The target is a DUF6036 domain-containing protein from the Terrabacteria group.

Target sequence: MDKTPLFAELNDNLANENITLEIICAGGFVLEYYNLRGTQDVDAFYTENEKIRNIIQQVGEKYNANEPDELWLNNSVANMNRIPPRKICTPVFQFSHLTVLMPPLDYILGMKLESGRERDKHDSAEIIRRLKLIRGYRPKSV

Starting antibody Fv, with the heavy chain (HC) and light chain (LC) each numbered sequentially: VH: QVQLVQSGAEVKKPGASVKVSCKAFGYDLTRVQIHWVRQAPGQGLEWVGWINLGSGYIRYAQKFQGRVTMTRDTSISTAYMELSRLRSDDTAVYYCARLQNPFSVGLDSWGQGTMVTVSS VL: DIQMTQSPSSVSASVGDRVTIACQASQYVNNVLNWYQQRPGKAPQLLIYAADKLQSGVPSRFSGSGSGTDFTLTINSLQPEDFATYYCQQGYRSSFTFGGGTKLEIK

In silico complex, binder last:
Amino acid sequence: MDKTPLFAELNDNLANENITLEIICAGGFVLEYYNLRGTQDVDAFYTENEKIRNIIQQVGEKYNANEPDELWLNNSVANMNRIPPRKICTPVFQFSHLTVLMPPLDYILGMKLESGRERDKHDSAEIIRRLKLIRGYRPKSV
Amino acid sequence: QVQLVQSGAEVKKPGASVKVSCKAFGYDLTRVQIHWVRQAPGQGLEWVGWINLGSGYIRYAQKFQGRVTMTRDTSISTAYMELSRLRSDDTAVYYCARLQNPFSVGLDSWGQGTMVTVSS
Amino acid sequence: DIQMTQSPSSVSASVGDRVTIACQASQYVNNVLNWYQQRPGKAPQLLIYAADKLQSGVPSRFSGSGSGTDFTLTINSLQPEDFATYYCQQGYRSSFTFGGGTKLEIK
Repeated sequence: MDKTPLFAELNDNLANENITLEIICAGGFVLEYYNLRGTQDVDAFYTENEKIRNIIQQVGEKYNANEPDELWLNNSVANMNRIPPRKICTPVFQFSHLTVLMPPLDYILGMKLESGRERDKHDSAEIIRRLKLIRGYRPKSV
Repeated sequence: QVQLVQSGAEVKKPGASVKVSCKAFGYDLTRVQIHWVRQAPGQGLEWVGWINLGSGYIRYAQKFQGRVTMTRDTSISTAYMELSRLRSDDTAVYYCARLQNPFSVGLDSWGQGTMVTVSS
Repeated sequence: DIQMTQSPSSVSASVGDRVTIACQASQYVNNVLNWYQQRPGKAPQLLIYAADKLQSGVPSRFSGSGSGTDFTLTINSLQPEDFATYYCQQGYRSSFTFGGGTKLEIK
């Protein structure tokens, strides 16, 4: 699912309100970015207020991307005590008012191994397979 | 696929109102977003507004704000568009159309159209 | 509202020809630009969405390009069923706006 138009419109609506937002992606959207599996929503680490939530909702309603009980972009499952450091993340989008950062797979693997949920065990196996391919091709130099 | 079936043609006098229906058939009807688009004879397409059938959220084109009302009845998967204070330049075919799957704004399924004629 | 200007308003062409239709937005619309085909007496049908993505079931002779304000629909090797009116449409901001249409007629 190409979510680029939603992020672009989110940026424009943030700009109209003179709000900046930085999100660090999490959950299934990280796996979608690395082509491990798809997801319908974007889980992320970010601090929201009512105004930011309303902007996110409006974008989602236009694109028919919201669920009845959850917005297309949400922080409902993000543990803010486990925010990936910015320096290890890759910027996916750098708009004027919105920055979208992607953590590395090994950071996400660590979180999923701590979880113990059955889907997280499956995701961990897929991540481990992908990391073996990447690391076996790229030597560990640092 | 979602199929859209509209109500029949209407003839109205200036100053009256018209209410056009659009019934959706298919799978996963809880997430259908319906747009209304009109086309005057020999003219192009003009967007009137949209309604999300599930949430009830709406947006109207500014030109129609104050004259158009979009509603829905989720129990029969039907959207409605009501246009009030009709005038002769409201004569058009009125289409309902479904927004493509999530994360797109293309209209990928269209009703057959409803001719609304406004004449004295 | 964002104005959409299509050119040409009509074009005559033969089966097998290549046709290019232009659409210009009065303001930036990113890639949120769609193309529709309308045959006489029929409802419009979606051809291209997100500027360059082909709708399912649409022949590959149709293609779209552009971003920002300038967009193009190209039809390679016209077929008899392609003679119709074509509309561009933006949906980037709070409204949806159609171009004036381009009528493609048989020469």

All structures and effects on binding described here are computed estimates, presumably reasonable but not measured.

## Variant 1: HC P102K

The swap HC P102K in CDR-H3 gives a large predicted gain. Proline only rests against target Asn64, whereas lysine forms a salt bridge with target Glu67, lies along Ala65 and hydrogen-bonds to the backbones of Gln40 and Ala65. HC Phe103 also reaches target Gln40, although HC Arg31 loses its bond to target Asn66. A long, flexible amine appears well matched to this mix of carboxylate and backbone groups, and the variant becomes the incumbent.

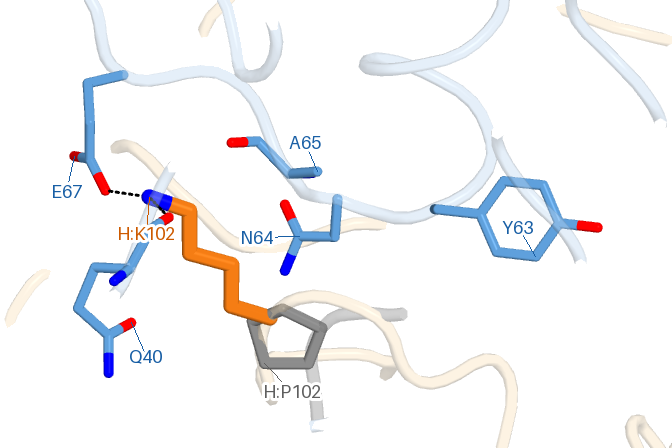
HC P102K, with the old side chain in gray, the new one in orange, and target Gln40, Tyr63, Asn64, Ala65 and Glu67 in blue. Throughout, dashed lines are the polar contacts of just the one model drawn; only those that persist from model to model count as bonds in the text.

## Variant 2: LC N31Y

LC N31Y in CDR-L1 is predicted to be deleterious. Asparagine only grazes target Pro5, while tyrosine contacts both Pro5 and Asp2 and hydrogen-bonds to the latter. HC Phe103, however, loses touch with target Gln40, so accommodating the ring may disturb the fit elsewhere.

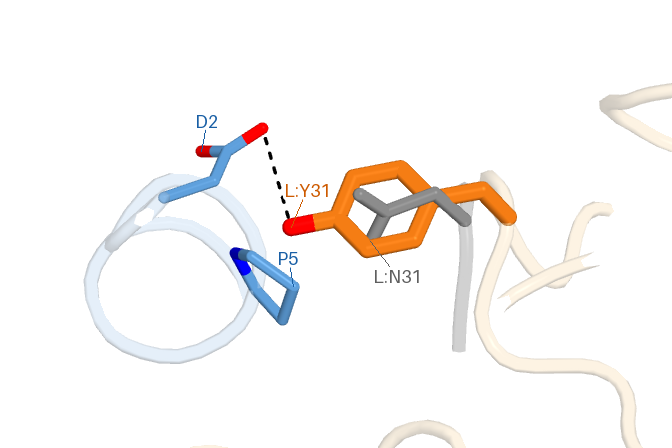
LC N31Y beside target Asp2 and Pro5.

## Variant 3: HC K102T and F103I

Combining HC K102T with HC F103I brings a large predicted loss. The variant cannot be placed reliably on the target, so only the old contacts are informative. Threonine cannot reproduce the salt bridge to target Glu67, and isoleucine replaces a ring that sits against target Lys3, Leu6, Gln40 and Ala65. Either CDR-H3 swap could be responsible.

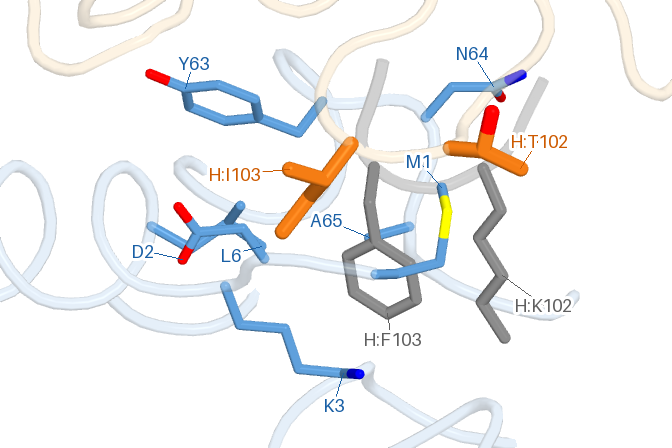
HC K102T and F103I laid onto the incumbent's pose, near target Lys3, Leu6, Tyr63 and Ala65.

## Variant 4: LC R93Y

In CDR-L3, LC R93Y is predicted to be strongly deleterious. Arginine pairs with target Asp12, and its backbone hydrogen-bonds to target Lys62. Tyrosine removes the charge and adds a rigid ring, but without a dependable model of the new complex the cause remains uncertain.

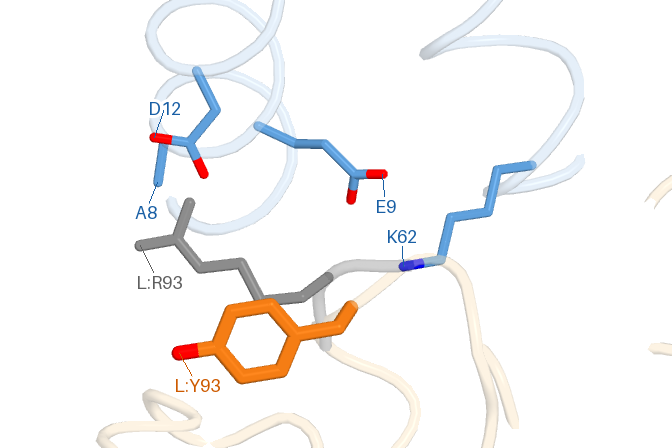
LC R93Y laid onto the incumbent's pose, with target Ala8, Glu9, Asp12 and Lys62.

## Variant 5: LC Y92L

A large predicted loss follows from LC Y92L in CDR-L3. Tyrosine covers Pro5 and Ala8 on the target's N-terminal helix. Leucine keeps Pro5 and gains a backbone hydrogen bond to target Lys62, but it gives up Ala8, and HC Phe103 parts from target Gln40. The shorter, branched side chain probably fits this helical face less well.

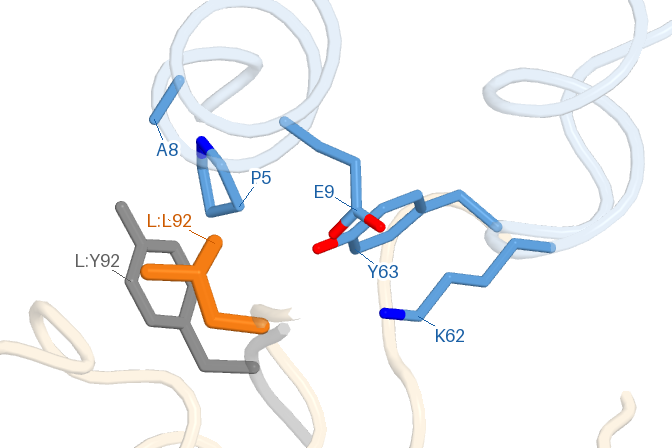
LC Y92L with target Pro5, Ala8, Glu9, Lys62 and Tyr63.

## Variant 6: HC N101K and LC F96Y

Together, HC N101K and LC F96Y are predicted to be beneficial, and both pass into the incumbent. The local contacts do not explain why: HC residue 101 in CDR-H3 still only skims target Tyr63 and Asn64, and LC residue 96 in CDR-L3 still leans on target Lys62. HC Arg31 does recover its hydrogen bond to the backbone of target Asn66, but neither swap can be credited alone.

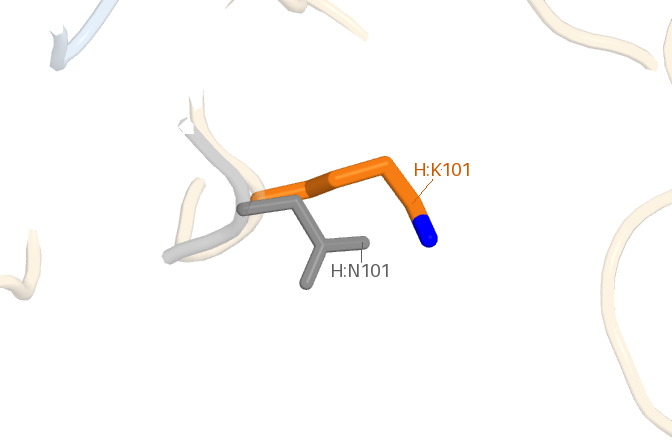
HC N101K, with no target residue close enough to be drawn.

## Variant 7: LC N30W and Y92M

The pair LC N30W and LC Y92M is predicted to be neutral, and the incumbent stands. In CDR-L1, tryptophan turns a marginal contact into packing against target Thr4, Ala8 and Phe95. Methionine contacts target Glu9 in place of Ala8 and keeps the backbone bond to Lys62. New backbone bonds join HC Ser104 to target Tyr63 and LC Arg93 to target Glu9, but HC Arg31 and Asn52 lose bonds to the target backbone. These changes may simply cancel.

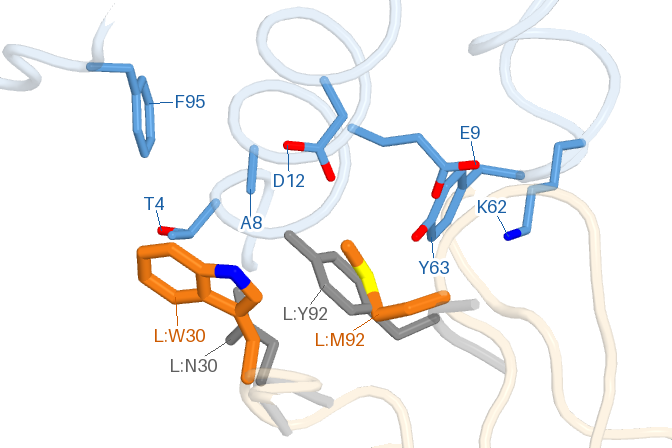
LC N30W and Y92M among target Thr4, Ala8, Glu9, Lys62 and Phe95.

## Variant 8: HC Q33Y and LC Y92F

HC Q33Y with LC Y92F produces a large predicted loss. In CDR-H1, glutamine hydrogen-bonds to the backbones of target Glu61 and Lys62; tyrosine instead bonds to the Glu61 side chain and presses against Glu61 and Asn64. HC Arg31 and Trp50 also lose contacts, though HC Ser104 gains one. LC Phe92 retains target Ala8 and Lys62 and adds Pro5. Disruption of the HC network is a plausible cause, but the missing hydroxyl at LC position 92 may also matter.

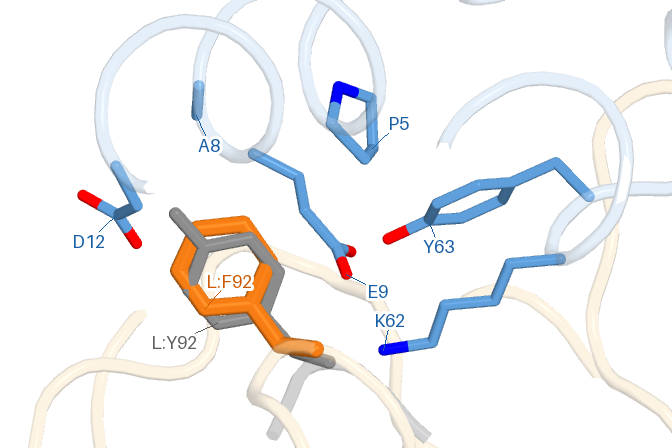
LC Y92F with target Pro5, Ala8, Glu9, Asp12, Lys62 and Tyr63.

## Variant 9: HC K102H and LC N31F

Introducing HC K102H and LC N31F is predicted to be deleterious. Histidine, shorter and mostly uncharged, gives up the lysine's contacts with target Gln40, Ala65 and Glu67 and merely brushes Met1. Phenylalanine trades the hydrogen bond that LC Asn31 now makes to target Asp2 for contact with Pro5. HC Arg31 and Leu99 also loosen around target Asn64. Both swaps remove polar interactions, and their shares cannot be separated.

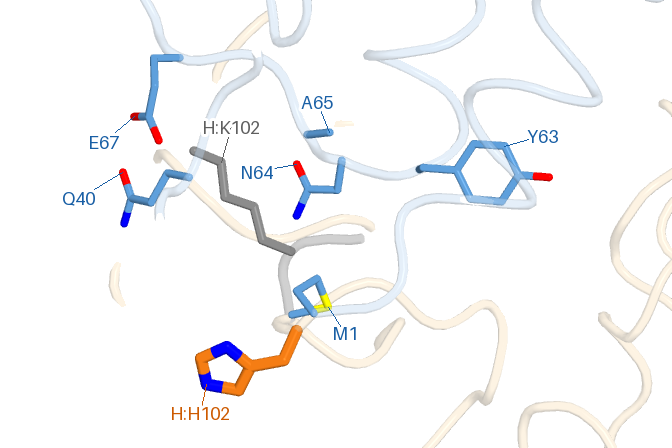
HC K102H with target Met1, Gln40, Ala65 and Glu67.

## Variant 10: LC Y92D

On its own, LC Y92D results in a predicted loss. The backbone bond to target Lys62 survives, but contact with Ala8 disappears, and HC Arg31 loses its bond to the backbone of target Asn64. Aspartate offers little packing surface, and its charge is probably unwelcome near target Glu9 and Asp12.

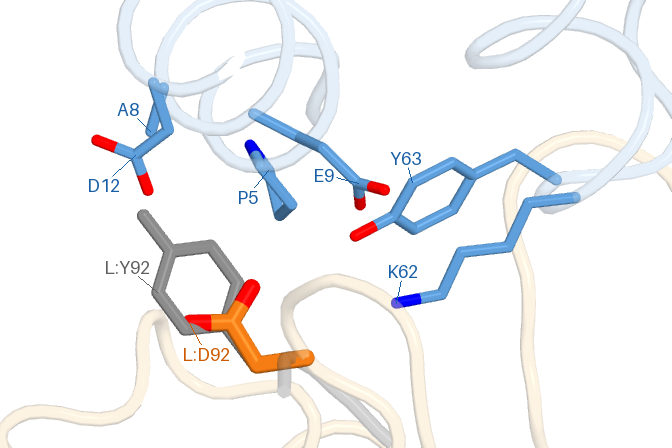
LC Y92D facing target Pro5, Ala8, Glu9, Asp12 and Lys62.

## Variant 11: HC S55K and LC Y92W

HC S55K and LC Y92W are jointly predicted to be strongly deleterious. Serine in CDR-H2 hydrogen-bonds to target Glu61; lysine, despite its complementary charge, forms no salt bridge there and only grazes target Pro68. Tryptophan preserves the tyrosine's contacts and adds target Pro5, and LC Arg93 settles against target Asp12. HC Arg31 and Asn52 lose bonds to the target backbone, however, suggesting that added packing does not repay a weakened polar network, whichever swap weakens it.

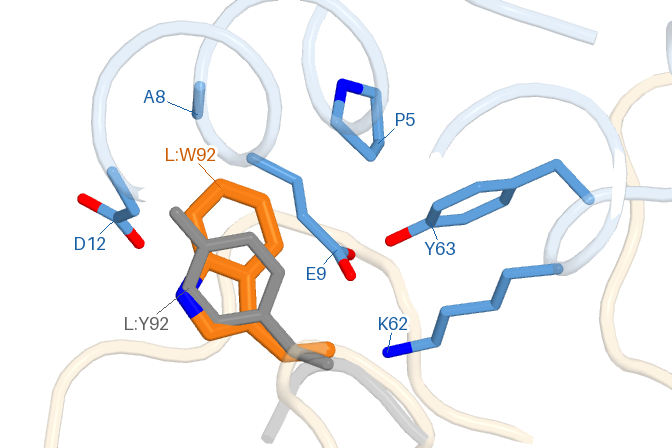
LC Y92W beside target Pro5, Ala8, Glu9, Asp12 and Lys62.

## Variant 12: LC R93K

The conservative swap LC R93K is predicted to be neutral and is not retained. In the current incumbent, arginine makes only glancing contact with target Asp12 and Lys62. Lysine forms a salt bridge with Asp12 and bonds through its backbone to Glu9 and Lys62, a benefit perhaps offset by HC Arg31 losing its bond to target Asn66.

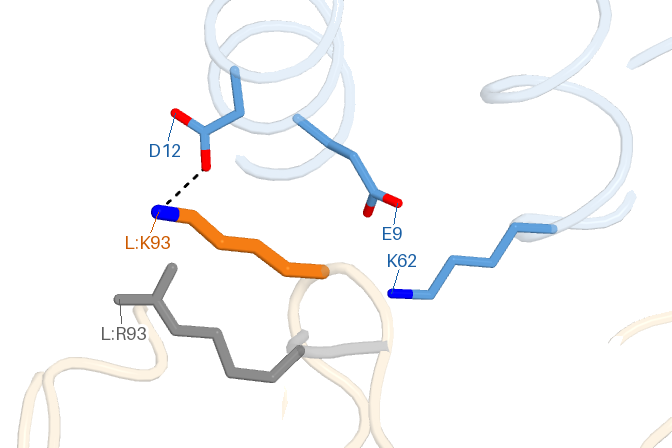
LC R93K with target Glu9, Asp12 and Lys62.

## Variant 13: HC L99Y

For HC L99Y in CDR-H3, the predicted loss is large. Leucine sits against target Asn64, and the tyrosine variant yields no trustworthy binding geometry. The ring may be too bulky for this site, although there are no new contacts to confirm it.

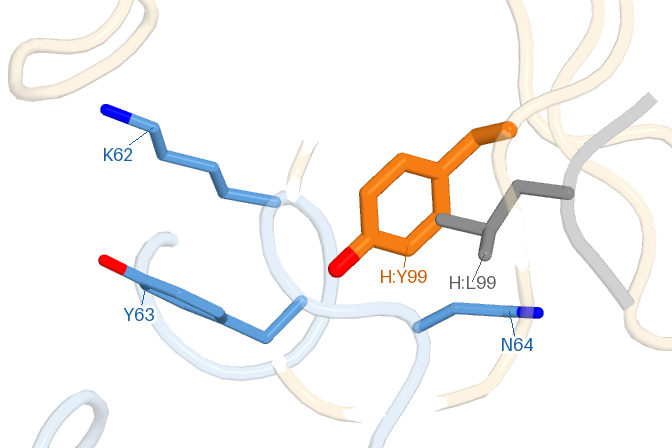
HC L99Y laid onto the incumbent's pose, with target Lys62, Tyr63 and Asn64.

## Variant 14: LC R93G and Y96F

LC R93G together with the reversion LC Y96F gives a predicted gain, and this variant becomes the incumbent. In place of the loosely engaged arginine, glycine hydrogen-bonds through its backbone to target Glu9 and Lys62, while LC Tyr92 gains a bond to the backbone of target Ala8. LC Phe96 lies against target Lys62 as the tyrosine does. Glycine may let CDR-L3 settle closer to the target, but its effect is not isolated.

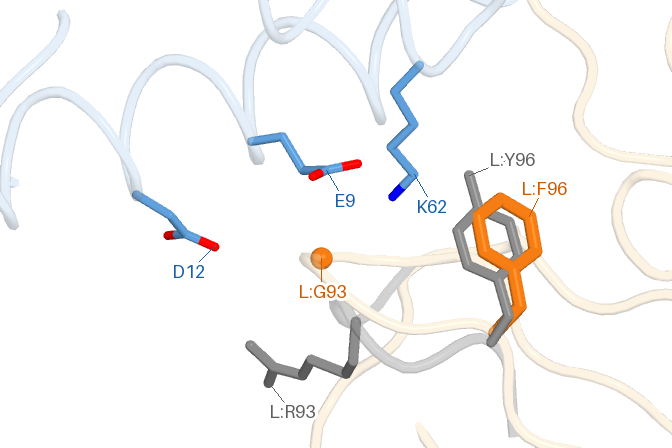
LC R93G and Y96F with target Glu9, Asp12 and Lys62.

## Variant 15: HC N52Y and K102R

A predicted loss accompanies HC N52Y with HC K102R. Arginine keeps the salt bridge to target Glu67, adds another to Asp41, and contacts Gln40, Asn64 and Ala65. In CDR-H2, tyrosine replaces the asparagine's hydrogen bonds to the side chain and backbone of target Glu61 with packing alone. Among other rearrangements, HC Tyr57 shifts from target Gln57 to Gln58. The cost around Glu61 may outweigh anything arginine offers, though neither swap is tested alone.

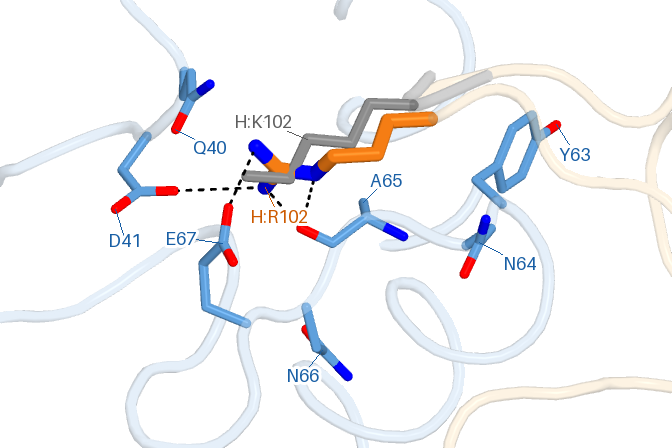
HC K102R among target Gln40, Asp41, Asn64, Ala65 and Glu67.

## Variant 16: HC R31N

HC R31N in CDR-H1 is predicted to be deleterious. The residue's own backbone still bonds to target Asn64, but the shorter, neutral side chain loses the salt bridge to Glu67 and the bonds to the Asn64 and Asn66 backbones. HC Asn52 and Lys102 also lose bonds to the target backbone, which suggests that arginine helps hold the wider interface in register.

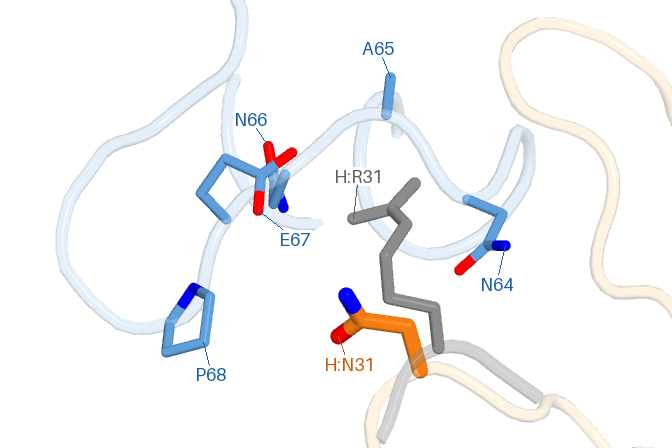
HC R31N with target Asn64, Ala65, Asn66, Glu67 and Pro68.

## What the target asks of a binder

The best design overall is variant 14, a large predicted gain over the start, from which it differs by HC N101K, HC P102K and LC R93G.

Final sequence: VH: QVQLVQSGAEVKKPGASVKVSCKAFGYDLTRVQIHWVRQAPGQGLEWVGWINLGSGYIRYAQKFQGRVTMTRDTSISTAYMELSRLRSDDTAVYYCARLQKKFSVGLDSWGQGTMVTVSS VL: DIQMTQSPSSVSASVGDRVTIACQASQYVNNVLNWYQQRPGKAPQLLIYAADKLQSGVPSRFSGSGSGTDFTLTINSLQPEDFATYYCQQGYGSSFTFGGGTKLEIK

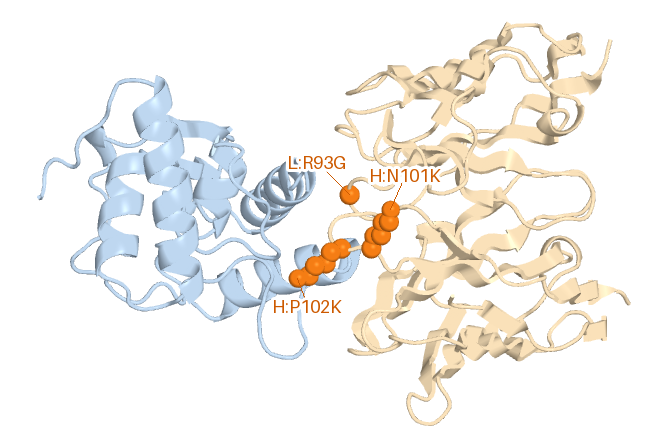
The whole final complex, with the target in pale blue, the binder in pale orange and the side chains that differ from the start as orange spheres.

The predictions favor long, positively charged side chains facing the target loop from Asn64 to Glu67. HC Lys102 and Arg31 both pair with Glu67 and bond to the target backbone, and each is supported by a single swap. Around target Glu61 and Lys62, the favored designs keep the compact polar residues HC Gln33, Asn52 and Ser55, flanked by the aromatic HC Trp50, HC Tyr57 and LC Phe96. HC Leu99, Phe103 and Val105 supply hydrophobic packing from CDR-H3. The evidence at HC positions 33, 52, 55 and 103 comes only from paired swaps.

Against the target's N-terminal helix, the predictions favor LC Asn31 and Tyr92, with methionine at 92 tolerated alongside LC Trp30. LC position 93 accepts arginine or lysine but seems not to need a charge, since the best design has glycine there and relies on backbone bonds.

The predictions disfavor shortening the cationic HC anchors, placing leucine or aspartate at LC position 92, and introducing tyrosine at HC position 99 or LC positions 31 and 93. More generally, they argue against adding bulk at the expense of the hydrogen bonds to the target backbone between Glu61 and Asn66.